The target was a bacterial macro domain-containing protein.

Target sequence: MAETITYLRGDATAPQGKGARIIAHVCNDLGGWGKGFVLALSRRWPEPEAAFRRWHRERAGNDFGLGALQLVQVGPQLWVANMVGQRGIRTGRSTGVPVRYEAIDAALARLAPEARRLGASVHMPRIGCGLAGGRWERVEPLIAERLTARGVPVTVYDH

Starting minibinder: MKLEFKTQEEMIEFVKKLDPDFADELQKRAREPGGKEKVLKLLKEKYGEDAISKEDFDDLFVMFL

Computed backbone of the complex, before any changes:
Amino acid sequence: MAETITYLRGDATAPQGKGARIIAHVCNDLGGWGKGFVLALSRRWPEPEAAFRRWHRERAGNDFGLGALQLVQVGPQLWVANMVGQRGIRTGRSTGVPVRYEAIDAALARLAPEARRLGASVHMPRIGCGLAGGRWERVEPLIAERLTARGVPVTVYDH
Amino acid sequence: MKLEFKTQEEMIEFVKKLDPDFADELQKRAREPGGKEKVLKLLKEKYGEDAISKEDFDDLFVMFL
């Protein structure tokens, strides 16, 4: 069993390995899907964006918000995990960063039982760090605690 | 009514408090060809012809993508 994160160069939207796989990534809490990794997802599958936008549009009656998780199936053994882990969207005049580490932690905690139920490995870019402005040294321990320490294999992809 | 934002936080709160159907339409239009002009037109129709500065609109528009 892998208790540490595997790092590879590659495309997180084409995860390596066999069996059930979940592609995890961080979404904003405004329902946006316009920049970054989400565009790579949409080039492959329409379902994650469509599900995310509906979840947000109908948020008055559901659990959408910071820390929430939505799992969207895109193939027989492939899912995309929309994790709401950033507040807003960074603009050219932002004075802070969108990342919310507590929200990422909460979403990862919800992801672990889903990954175990599916027998799935989790695959991701460096979540929370690009446009969200986070620091990987703050995110990596969350992944270790919530996923790898609980028997869920994780691969992080650098391109 | 004029839309003025001193901080990005004010802008985020404005977006979060929009009527969901209106926000959904802004997001749909934002992603179309000419989306920037379409979104600006919708904002002017709702809030007035001089509702928002170009500077504030350029930042706000990003939040509907």
């Amino acid at each position: 069993m892998a208790e540490t994160i595997t790092y590879l160069r590659g495309d997180a939207t084409a995860p390596q390995g066999k069996g059930a796989r979940i592609i995890a990534h961080v979404c904003n809490d405004l329902g946006g899907w316009g920049k970054g990794f989400v565009l790579a997802l949409s080039r492959r599958w329409p379902e994650p964006e469509a599900a995310f936008r509906r979840w947000h549009r109908e948020r008055a009656g559901n659990d959408f918000g910071l820390g929430a998780l939505q799992l969207v199936q895109v193939g027989p053994q492939l899912w995309v995990a929309n994790m709401v882990g950033q507040r807003g969207i960074r603009t050219g005049r932002s004075t802070g960063v969108p990342v919310r580490y507590e929200a990422i932690d909460a979403a990862l905690a919800r992801l672990a039982p889903e990954a175990r139920r599916l027998g799935a490995s989790v695959h991701m870019p460096r979540i929370g760090c690009g446009l969200a402005g986070g620091r990987w040294e703050r995110v990596e321990p969350l992944i270790a605690e919530r996923l790898t320490a609980r028997g869920v294999p994780v691969t992080v992809y650098d391109h | 009514m004029k839309l003025e934002f001193k901080t990005q936080e004010e802008m985020i709160e404005f977006v979060k408090k929009l009527d969901p159907d209106f926000a959904d339409e802004l997001q749909k239009r934002a992603r179309e060809p000419g989306g920037k002009e379409k979104v600006l037109k919708l904002l002017k129709e709702k809030y007035g012809e001089d509702a928002i500065s170009k500077e504030d609109f350029d930042d706000l528009f990003v939040m509907f993508l």

All structures and outcomes here were computed, and statements about binding reflect how good an interface was predicted to be, with no experiment behind them.

The first mutant of the binder carried p.Met63Leu, and computed binding stayed about level. In helix 4, Met63 had rested against target Leu30. Leucine kept that contact and also reached target Thr91, without a clear benefit. The starting design remained the reference, the best design so far, on which the next mutant was built and against which it was judged.

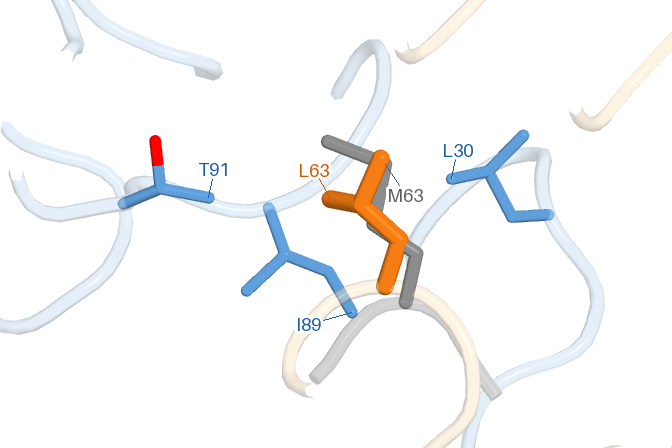
The p.Met63Leu substitution beside target Leu30, Ile89 and Thr91, with the old side chain gray, the new one orange and target residues blue. Throughout, dashed lines are the polar contacts of just the one model drawn; only those that persist from model to model count as bonds in the text.

With p.Arg31Gly and p.Asp59Asn together, computed binding went down. Arg31 in helix 2 had lain against target Arg53 despite their like charges, while Asp59 in helix 4 had touched target Thr91 and formed a salt bridge with target Arg93. The mutant could not be placed reliably. Losing the bridging charge or loosening a helix with glycine could each have been responsible.

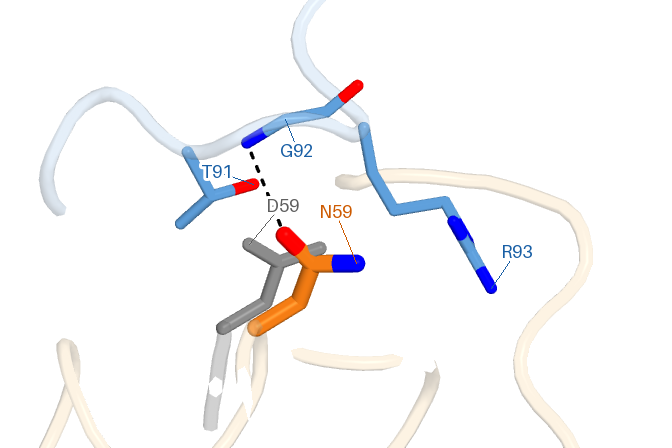
The p.Asp59Asn substitution near target Thr91, Gly92 and Arg93.

Combining p.Ile12Asp with p.Met63Thr sent computed binding down sharply. Ile12 in helix 1 had packed against target Arg87 and Gly88, and Met63 against target Leu30. No dependable model of the complex emerged, but both substitutions put smaller, polar side chains where nonpolar packing was probably needed.

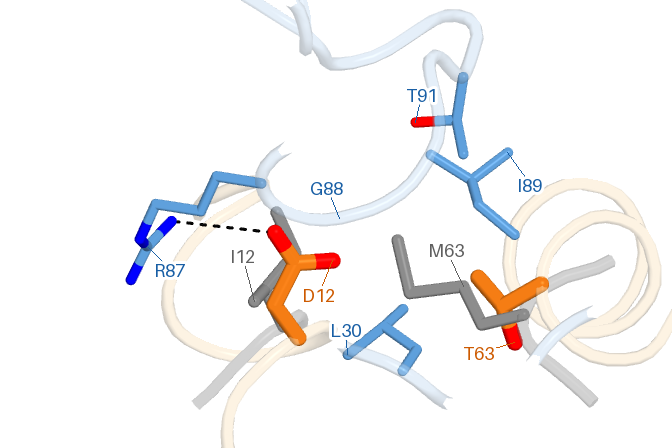
The p.Ile12Asp and p.Met63Thr substitutions among target Leu30, Arg87, Gly88, Ile89 and Thr91.

The next mutant paired p.Lys16Leu with p.Asp24Glu, and computed binding fell. Lys16 in helix 1 had formed a salt bridge with target Asp29 and touched Leu30, while Asp24 in helix 2 had paired with target Arg57. The new contacts were uncertain. Since glutamate preserved the charge at position 24, the uncharged leucine was the likelier cause, though it was not tested alone.

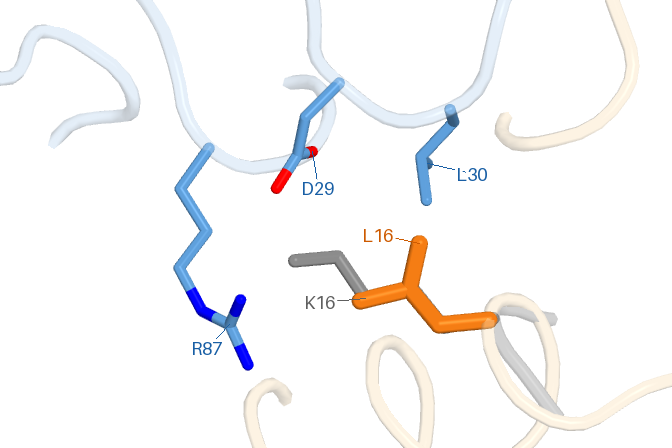
The p.Lys16Leu substitution with target Asp29, Leu30 and Arg87.

With p.Lys28Asp alone, computed binding went up. Lys28 in helix 2 had made no lasting contact, whereas aspartate formed a salt bridge with target Arg53. Binder Asp24 also engaged that arginine, and binder Arg31 stopped packing against it. Replacing a positive charge with a negative one apparently suited this basic stretch of target helix. The mutant became the reference.

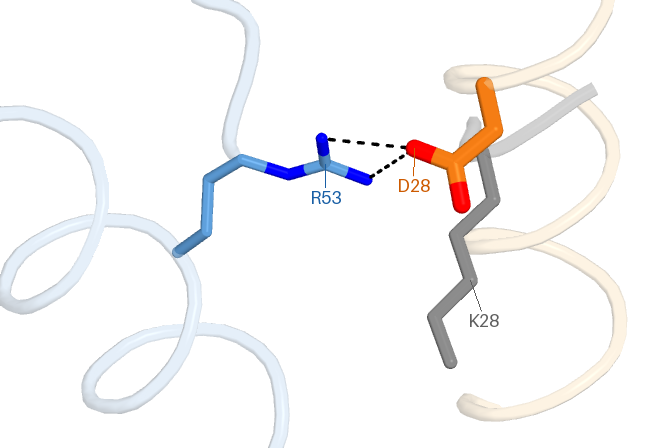
The p.Lys28Asp substitution next to target Arg53.

The substitution p.Leu65Val left computed binding essentially unchanged. At the binder's C terminus, Leu65 had only grazed the target's Gly32 to Lys35 loop and Ile89. Valine made a main-chain hydrogen bond with target Trp33 and sat against Gly34, but binder Asp24 lost its links to target Arg53, possibly offsetting the gain. Leu65 was kept.

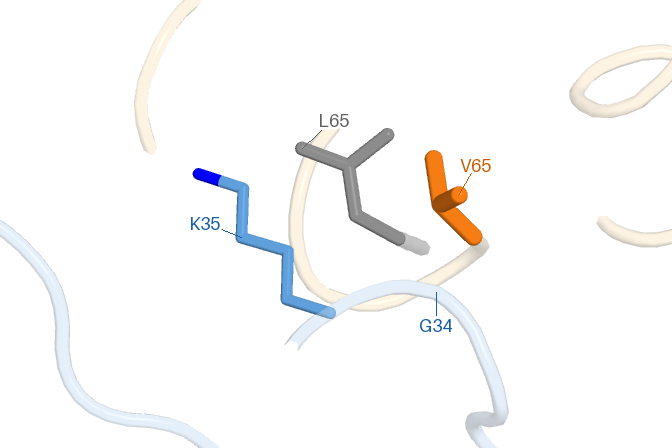
The p.Leu65Val substitution beside target Gly34 and Lys35.

After p.Lys16Asp, computed binding went down. Aspartate kept the backbone hydrogen bond to target Arg59 and added a salt bridge to it, but gave up lysine's contacts with target Asp29 and Leu30. Binder Glu13 also lost its bridge to target Arg87, and binder Asp24 its packing against target Arg57. The new ion pair seemingly did not cover these losses.

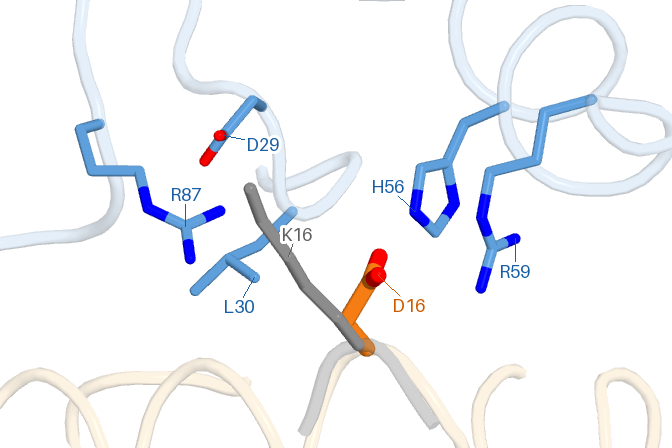
The p.Lys16Asp substitution among target Asp29, Leu30, His56, Arg59 and Arg87.

Two helix 1 substitutions, p.Gln8Leu and p.Glu9Asp, brought a steep drop in computed binding. Gln8 had hydrogen-bonded to target Ile89, Thr91 and Ser94, and Glu9 had paired with target Arg87. The mutant's position on the target was unresolved. A leucine side chain cannot make hydrogen bonds, which offered a plausible explanation, although the shorter acid may have contributed.

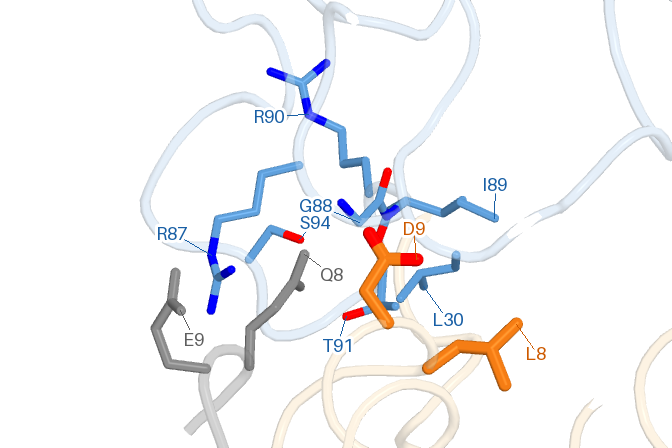
The p.Gln8Leu and p.Glu9Asp mutant laid onto the reference pose, near target Arg87, Ile89, Thr91 and Ser94.

When p.Asp28Gln accompanied p.Asp59His, computed binding declined. Gln28 made no stable contact in place of the salt bridge to target Arg53. His59 still leaned on target Arg93, but lacked aspartate's bridge to it and the hydrogen bond to the target's Gly92 backbone. Two acids facing arginines had gone at once, so their costs could not be separated.

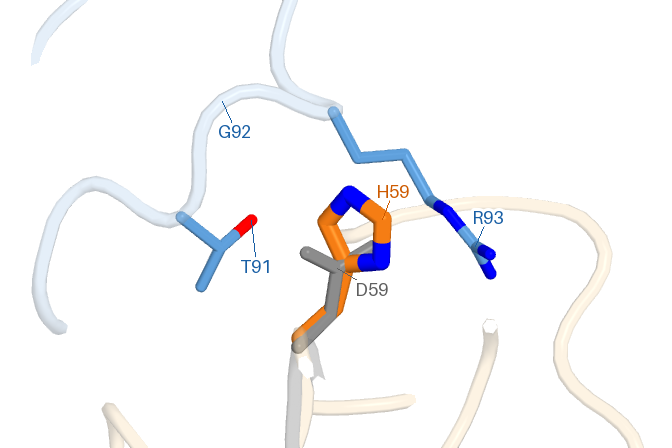
The p.Asp59His substitution with target Thr91, Gly92 and Arg93.

For p.Gln8Thr with p.Met63Leu, computed binding went up by a large margin. Thr8 retained hydrogen bonds to target Thr91 and Ser94 and packed against both. Leu63 touched target Ile89 as well as Leu30 and Thr91, and binder Ile12 gained contact with target Leu30. Because p.Met63Leu alone had been neutral in the starting design, the gain probably came from the compact, polar threonine or from the combination. This mutant became the reference, with Asp28 retained.

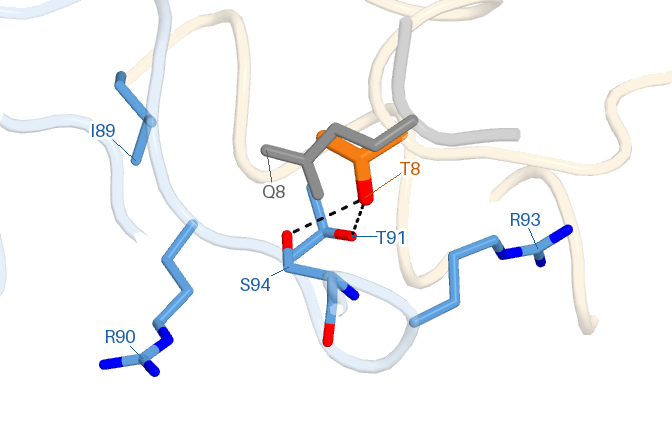
The p.Gln8Thr substitution beside target Ile89, Arg90, Thr91, Arg93 and Ser94.

Introducing p.Asp59Ile and p.Leu65Ala lowered computed binding. Ile59 preserved packing with target Thr91 and Arg93, but neither the salt bridge nor the hydrogen bond to target Gly92. Ala65, like leucine, only brushed the target, and binder Glu9 lost its bridge to target Arg87. The result suggested that packing alone was insufficient at position 59, though the alanine could have shared the blame.

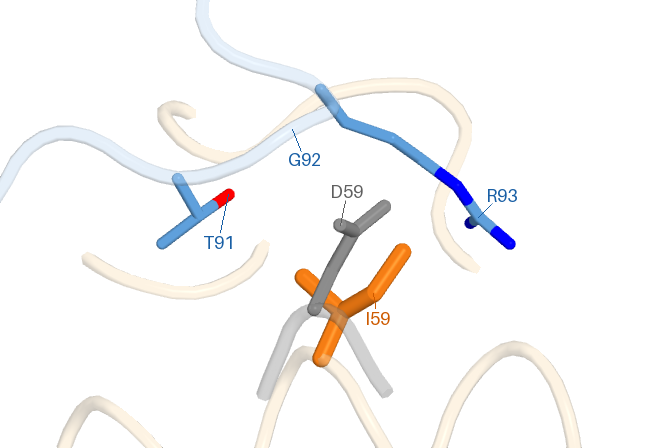
The p.Asp59Ile substitution near target Thr91, Gly92 and Arg93.

In the mutant carrying p.Asp59Lys and p.Leu65Ala, computed binding went far down. No trustworthy arrangement was predicted. It differed from the preceding mutant only at position 59, so the larger drop pointed to the lysine, presumably repelled by target Arg93 where aspartate had been attracted.

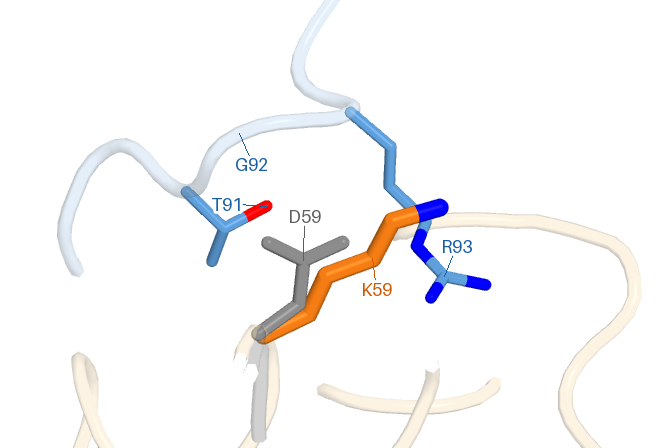
The p.Asp59Lys substitution overlaid on the reference pose, with target Thr91, Gly92 and Arg93.

The pair p.Leu63Met and p.Leu65Lys cut computed binding heavily. Leu63 had nestled among target Leu30, Ile89 and Thr91, and Leu65 had skimmed the loop containing target Lys35. Without a reliable model, contacts could not explain the result. Methionine had been tolerated earlier, which cast suspicion on the new positive charge near target Lys35, but Leu63 might have mattered more alongside binder Thr8.

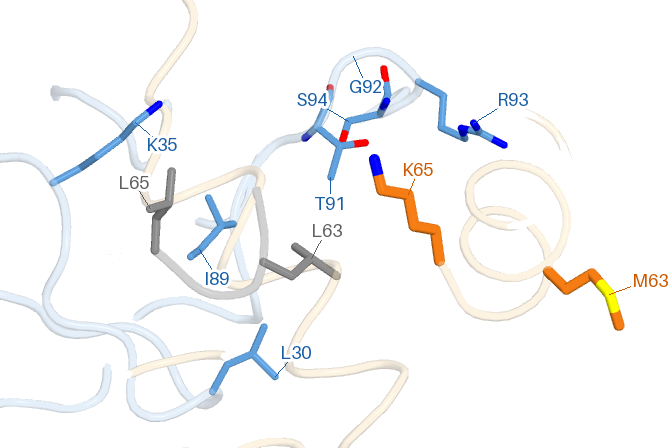
The p.Leu63Met and p.Leu65Lys mutant superimposed on the reference pose, near target Leu30, Lys35, Ile89 and Thr91.

With p.Leu63Phe and p.Leu65Ala, computed binding dropped steeply. Phe63 touched the same target residues as leucine, and Ala65 remained marginal. Elsewhere, binder Thr8 lost its packing against target Thr91 and Ser94, as did binder Asp24 against target Arg57. The bulky ring may have disturbed the surrounding fit, although its effect was not isolated.

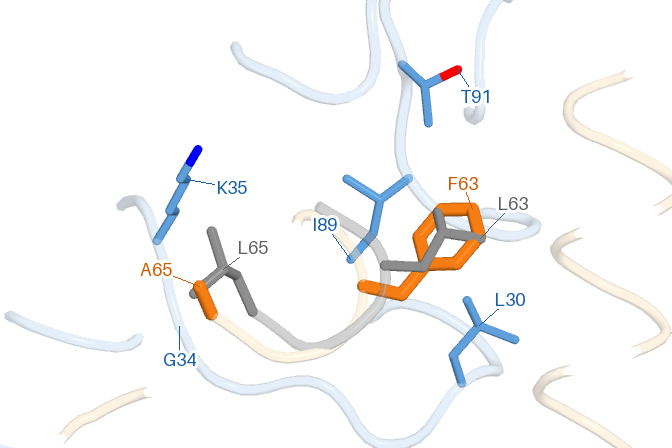
The p.Leu63Phe and p.Leu65Ala substitutions among target Leu30, Gly34, Lys35, Ile89 and Thr91.

Pairing p.Glu9Asp with p.Asp28Tyr took computed binding down. Asp9 still formed a salt bridge with target Arg87, whereas Tyr28 made only glancing contact with target Arg53. The missing ion pair at position 28 seemed the more likely cause, though binder Val15 also lost contact with target Leu30.

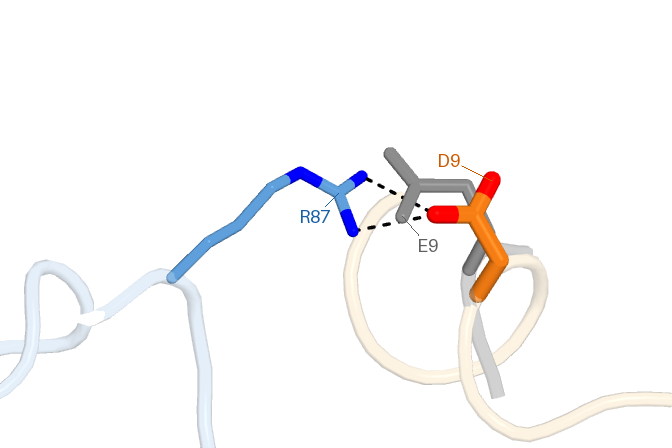
The p.Glu9Asp substitution next to target Arg87.

With p.Lys16Glu and p.Asp24Glu, computed binding went up. Lys16 had paired with target Asp29 while lying near the like-charged target Arg87. Glu16 reversed that arrangement, bridging to Arg87 in place of binder Glu13 and keeping the backbone hydrogen bond to target Arg59. Its extra length may explain why it made a bridge that Asp16 had not. Glu24 held on to target Arg57 but released Arg53. Neither substitution could be credited alone, and both were kept.

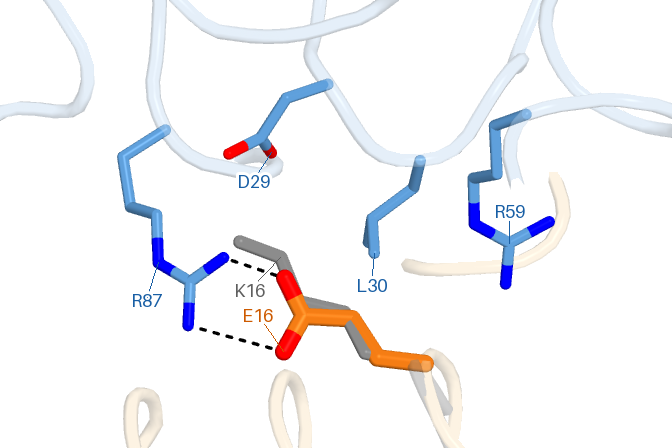
The p.Lys16Glu substitution among target Asp29, Leu30, Arg59 and Arg87.

That mutant was the best overall, with computed binding far above that of the starting design. It carried p.Gln8Thr, p.Lys16Glu, p.Asp24Glu, p.Lys28Asp and p.Met63Leu.

Final minibinder: MKLEFKTTEEMIEFVEKLDPDFAEELQDRAREPGGKEKVLKLLKEKYGEDAISKEDFDDLFVLFL

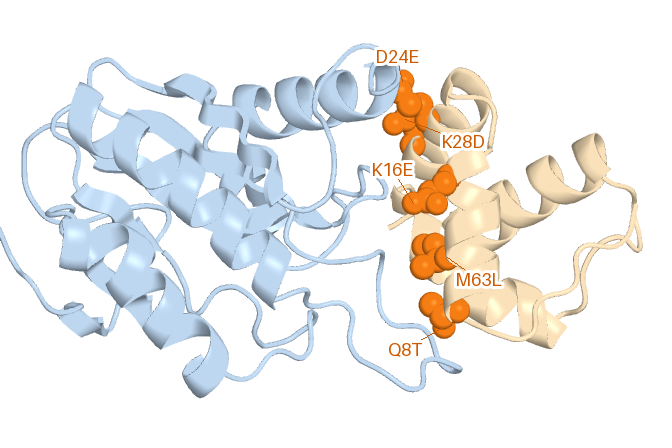
The whole final complex, with the target pale blue, the binder pale orange and side chains that differ from the start as orange spheres.

Overall, the predictions favored a binder that met the target's arginines with acids. Binder Glu9 and Glu16 paired with target Arg87, binder Asp21 and Glu24 with target Arg57, binder Asp28 with target Arg53, and binder Asp56 and Asp59 with target Arg93. The evidence was most direct for Asp28, which raised computed binding by itself. The predictions also favored a small hydrogen-bonding side chain, threonine, at binder position 8 against target Thr91 and Ser94. Aliphatic residues at binder positions 12, 15, 62 and 63 covered target Leu30 and Ile89.

The changes to avoid, mostly inferred from double mutants, were removing the acid at binder position 28 or 59, placing lysine at 59 or 65, putting leucine at 8, making 12 and 63 polar, and enlarging 63 to an aromatic ring. Negative charge alone was not sufficient: at position 16, aspartate lowered computed binding, and the favored design used a glutamate that reached target Arg87.